Mutations in a minibinder against a bacterial DUF433 domain-containing protein

The binder covered a largely helical surface of its target, a bacterial DUF433 domain-containing protein. One part of that surface mixed hydrophobic and charged side chains, while the other, toward the C terminus, was rich in arginine and lysine. The binder was a 72-residue chain with three helices.

Target sequence: MPLPIQADLPPLCESQDGVVRIAGTRIPLERVVRAFCAGATPEQIAQDFDVLSLEVVYAVINYYLHHRQEVDAYLATADEEAAERKAISQERFDPTGVRARLLAKRDGA

Starting binder sequence: SNLSEKEFEEAADFMFEVGLEIYEKLGKSSDLSKLKYFAILDKAERKLVKKFPGIDDVDVDYLTEKLLEVLQ

The two are predicted to dock like this:
Amino acid sequence: MPLPIQADLPPLCESQDGVVRIAGTRIPLERVVRAFCAGATPEQIAQDFDVLSLEVVYAVINYYLHHRQEVDAYLATADEEAAERKAISQERFDPTGVRARLLAKRDGA
Amino acid sequence: SNLSEKEFEEAADFMFEVGLEIYEKLGKSSDLSKLKYFAILDKAERKLVKKFPGIDDVDVDYLTEKLLEVLQ
């Protein structure tokens, strides 16, 4: 009996801000790829990110392994843009108290 | 952002309370892996968006980053 072989799209979507996320979630592709590269297994990733099925985690990692140069370049650019946004946000928005309130709540717990 | 300054401050307080609550359920390990920190952030983000459905992605990402800084 023949097996119909079909191509499946990776479960990835680009948000309007240019961040690639796992479809149906807010989880950036970056977090799955970095966890995998740091030695986490797909099973550990799916266990910890309970919104992600094991099938989805494997599909994302498979996409990365097939498109490594492209994804690595994307991640390098995304890191650069995030650093620029963080610097601008900290300058405009080292708001009286947000960081201090967060730290105080952590220490008081 | 669709939140007023007061609403944003409420969202920040909520994000920290929820994030700390999830972190404490994991036993407050000082050596939590990067995966565990990312999982805390994902869970806290989902609760934040549910509580404040008008919050935009820029504010969510900002509060998520600040929560990560506090937890590490």

All structures were computed, and every binding outcome was predicted from a modelled interface, not measured. Each mutation was made on the running best, initially the starting binder, and compared with it.

1. The first trial changed V to T at position 49, in helix 2, where valine rested against target R26. Predicted binding was essentially unchanged, and valine stayed. Threonine only grazed R26, suggesting that this packing contributed little.

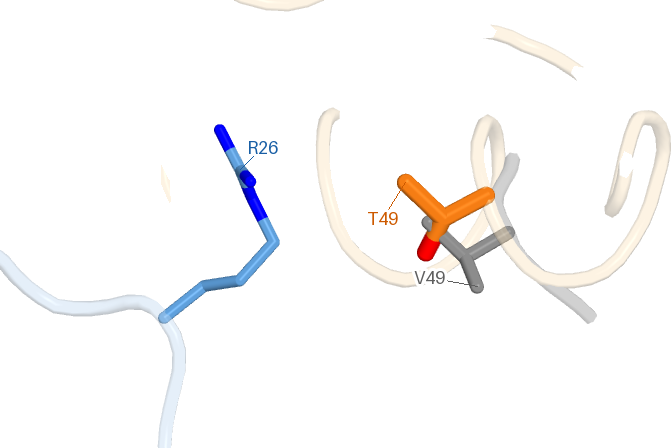
V to T at position 49 beside target R26, with the old side chain gray, the new one orange and target residues blue. Dashes in these pictures mark polar contacts in a single prediction; the text counts only contacts that most of the models share.

2. Binder R46, in helix 2, formed a salt bridge with target D50 and lay against V51. Mutating R to K at position 46 was predicted to diminish binding, so arginine was kept. The variant could not be placed reliably on the target. Lysine preserves the charge, so arginine's reach or broad guanidinium group may have mattered.

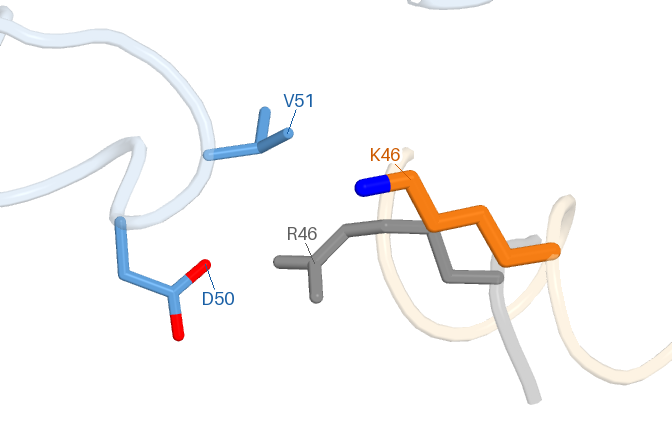
R to K at position 46, with target D50 and V51.

3. In helix 3, K to E at position 66 replaced a lysine that only brushed target Q90 and L102. The modelled interface improved greatly, and this variant became the running best. E66 formed salt bridges with target K86 and R99, while binder E65 lost its bridge to K86. The charge reversal probably turned repulsion from this basic patch into attraction.

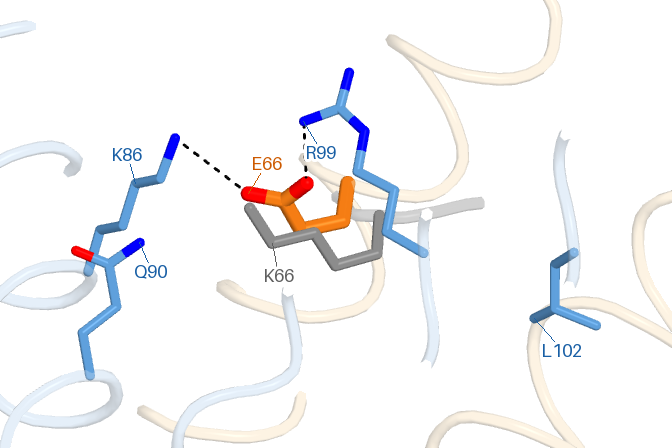
K to E at position 66, with target K86, Q90, R99 and L102.

4. The mutation A to S at position 39 altered a helix 2 residue that sat against target D48. It brought a predicted loss and was dropped. Serine still touched D48, although binder E5 lost contact with target F93. A hydroxyl may have been costly to bury without a hydrogen-bond partner.

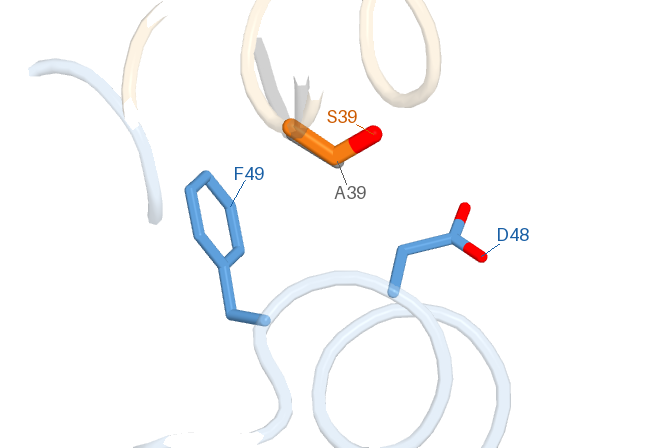
A to S at position 39, with target D48 and F49.

5. Binder Y62, in helix 3, lay across target K86, S89, Q90 and P95. Changing Y to E at position 62 was expected to reduce affinity sharply, and tyrosine remained. Glutamate found no stable contact, and other interactions disappeared, including the hydrogen bond from binder D59 to target S89. Even near basic residues, a negative charge apparently could not replace the ring's packing.

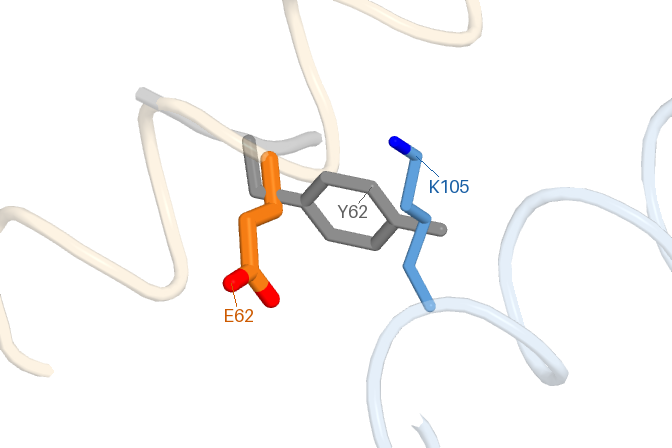
Y to E at position 62, with the old binder laid onto the new pose and target K105 drawn.

6. In helix 2, F to K at position 38 replaced a ring nestled against target R31, R34 and F49. The predicted loss was large, and the mutation was discarded. No dependable binding arrangement emerged. Lysine plausibly sacrificed aromatic packing while bringing a positive charge close to the arginines.

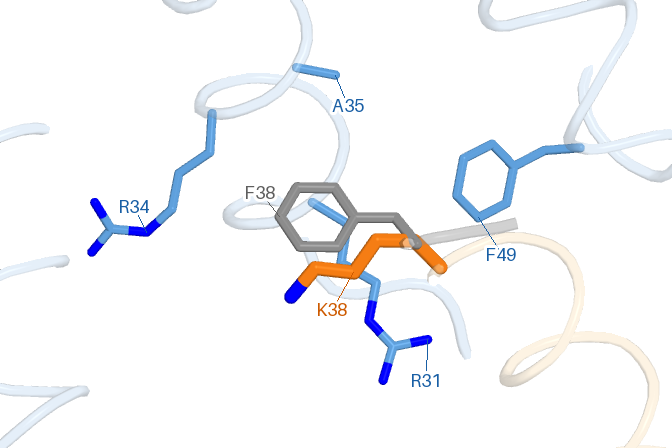
F to K at position 38, with target R31, R34, A35 and F49.

7. The mutation Y to L at position 62 again replaced the tyrosine spanning target K86, S89, Q90 and P95. The modelled interface deteriorated, leaving the running best unchanged. Leucine reached only K86. Its milder penalty compared with glutamate suggested that a hydrophobic side chain recovered part of the ring's contribution.

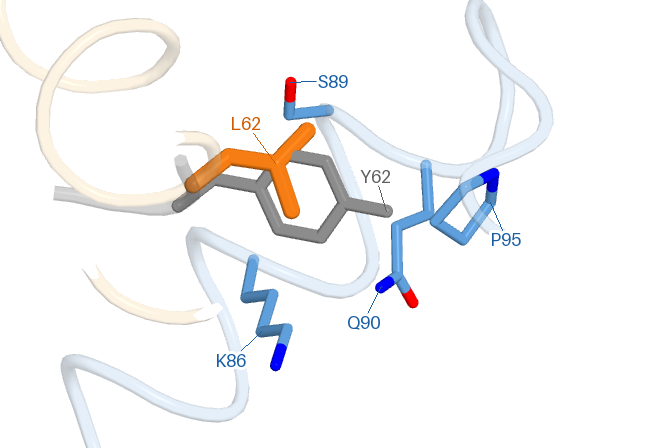
Y to L at position 62, with target K86, S89, Q90 and P95.

8. Binder E69, in helix 3, made a salt bridge with target R99. Substituting E to Q at position 69 was expected to reduce affinity and was not adopted. Glutamine hydrogen-bonded to R99, and binder L35 and F38 lost some packing. The neutral amide probably held the arginine less strongly than the carboxylate had.

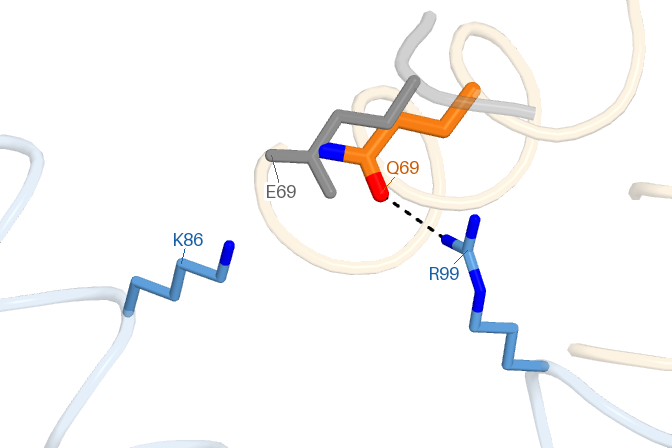
E to Q at position 69, with target K86 and R99.

9. Also in helix 3, T to S at position 64 removed a methyl group from a residue in marginal contact with target R31. This was predicted to boost binding, and S64 joined E66 in the running best. Serine touched R31 just as lightly, and binder E5 lost its packing against target F93, so the contacts did not explain the gain.

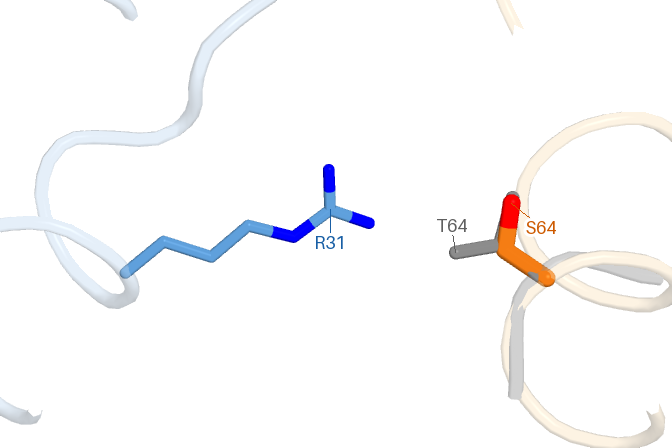
T to S at position 64, with target R31.

10. Binder D42, in helix 2, pressed against target I27 and F49, near the like charge of D50. With D to A at position 42, the modelled interface deteriorated markedly, and aspartate was retained. Alanine kept contact with F49 but not I27, and binder K34 and L35 lost packing. These losses seemingly outweighed any relief from charge repulsion.

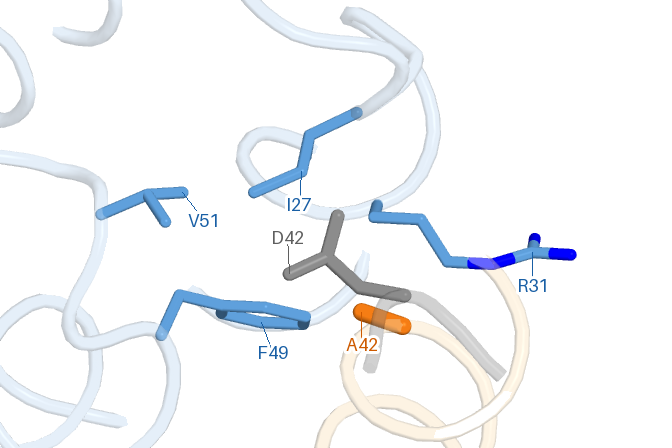
D to A at position 42, with target I27, R31, F49 and V51.

11. The mutation E to Q at position 45 neutralized a helix 2 glutamate that formed salt bridges with target R26 and R31. A predicted loss followed, and the running best stood. Glutamine made only a hydrogen bond to R26, suggesting that engaging both arginines required the charge.

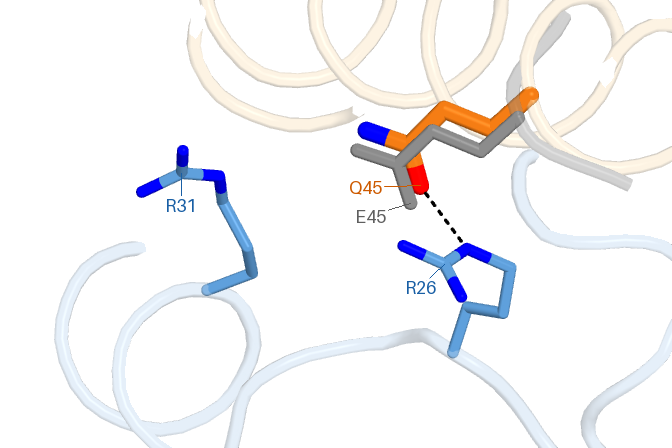
E to Q at position 45, with target R26 and R31.

12. Changing R to Y at position 46 replaced the arginine that paired with target D50 and touched V51. It was predicted to diminish binding substantially and was set aside. Tyrosine merely skimmed target R26, and a new salt bridge from binder K43 to D50 did not compensate. Together with the lysine variant, this pointed to a need for both arginine's charge and its shape.

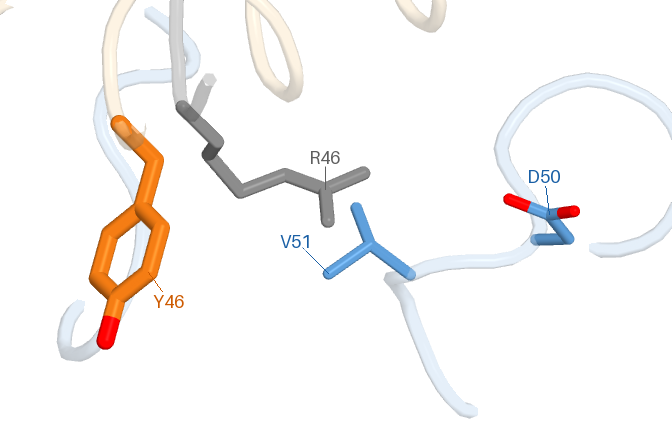
R to Y at position 46, with target D50 and V51.

13. In helix 1, D to E at position 13 lengthened a side chain that formed a salt bridge with target R101. Expected affinity stayed about level, so aspartate remained. Glutamate preserved the bridge and added packing against target V98. Contacts gained and lost elsewhere may have cancelled out.

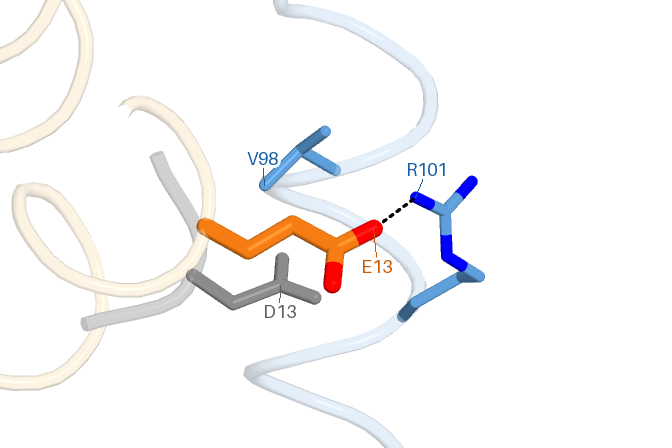
D to E at position 13, with target V98 and R101.

14. The mutation E to D at position 45 shortened the acid bridging target R26 and R31. It was expected to reduce affinity and was not carried forward. Aspartate scarcely reached R26 and made neither bridge. Alongside the glutamine variant, this implied that length mattered as well as charge.

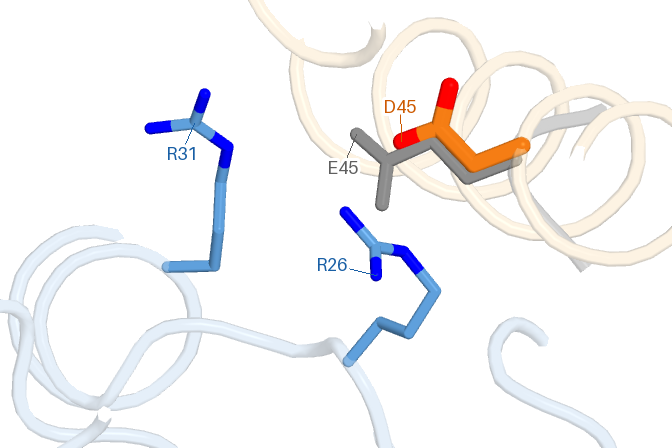
E to D at position 45, with target R26 and R31.

15. Binder K34, in helix 2, leaned on target R34 and A38. Mutating K to L at position 34 was expected to enhance affinity, and the variant became the running best. Leucine contacted only target R34. The benefit probably came from removing a positive charge beside that arginine while retaining nonpolar packing.

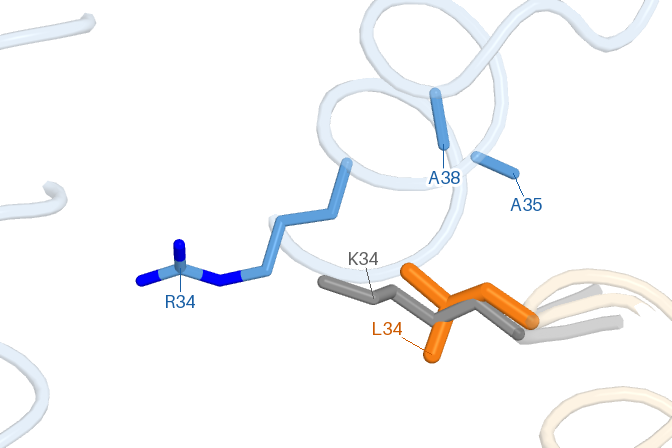
K to L at position 34, with target R34, A35 and A38.

16. Binder L35, in helix 2, sat among target A35, A40, Q44, I45, D48 and F49. The mutation L to F at position 35 produced a large predicted loss and was rejected. Phenylalanine lost contact with I45 and F49, and binder L34 separated from target R34. The rigid ring was probably too bulky to settle into this pocket.

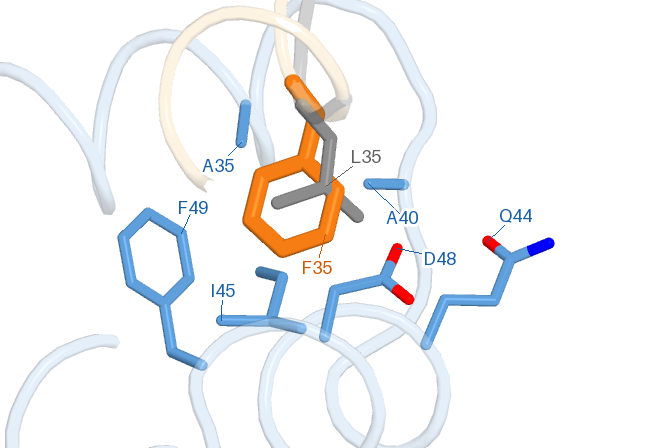
L to F at position 35, with target A35, A40, Q44, I45, D48 and F49.

The best design overall combined K to E at position 66, T to S at position 64 and K to L at position 34, for a large predicted gain over the starting binder.

Final binder sequence: SNLSEKEFEEAADFMFEVGLEIYEKLGKSSDLSLLKYFAILDKAERKLVKKFPGIDDVDVDYLSEELLEVLQ

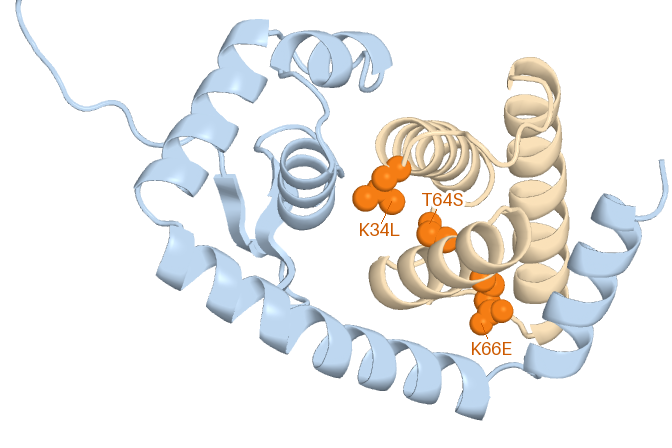
The final complex, with the target pale blue, the binder pale orange and the side chains that differ from the start as orange spheres.

Against this target, the predictions favored an interface carried by close fit along binder helix 2 and by acidic and aromatic residues along helix 3. In helix 2, they preferred leucine at 34 and 35, phenylalanine at 38, alanine at 39 and aspartate at 42, with glutamate at 45 reaching target R26 and R31, and arginine at 46 pairing with target D50. In helix 3, they preferred tyrosine at 62 for broad packing, glutamates at 66 and 69 facing the basic patch of target K86 and R99, and, for unclear reasons, serine at 64. Binder positions 13 and 49 tolerated conservative mutations. The predictions disfavored lysine beside the target's basic residues, extra bulk at 35, loss of the rings at 38 and 62, and shorter or neutral side chains in place of the salt bridges at 45 and 46.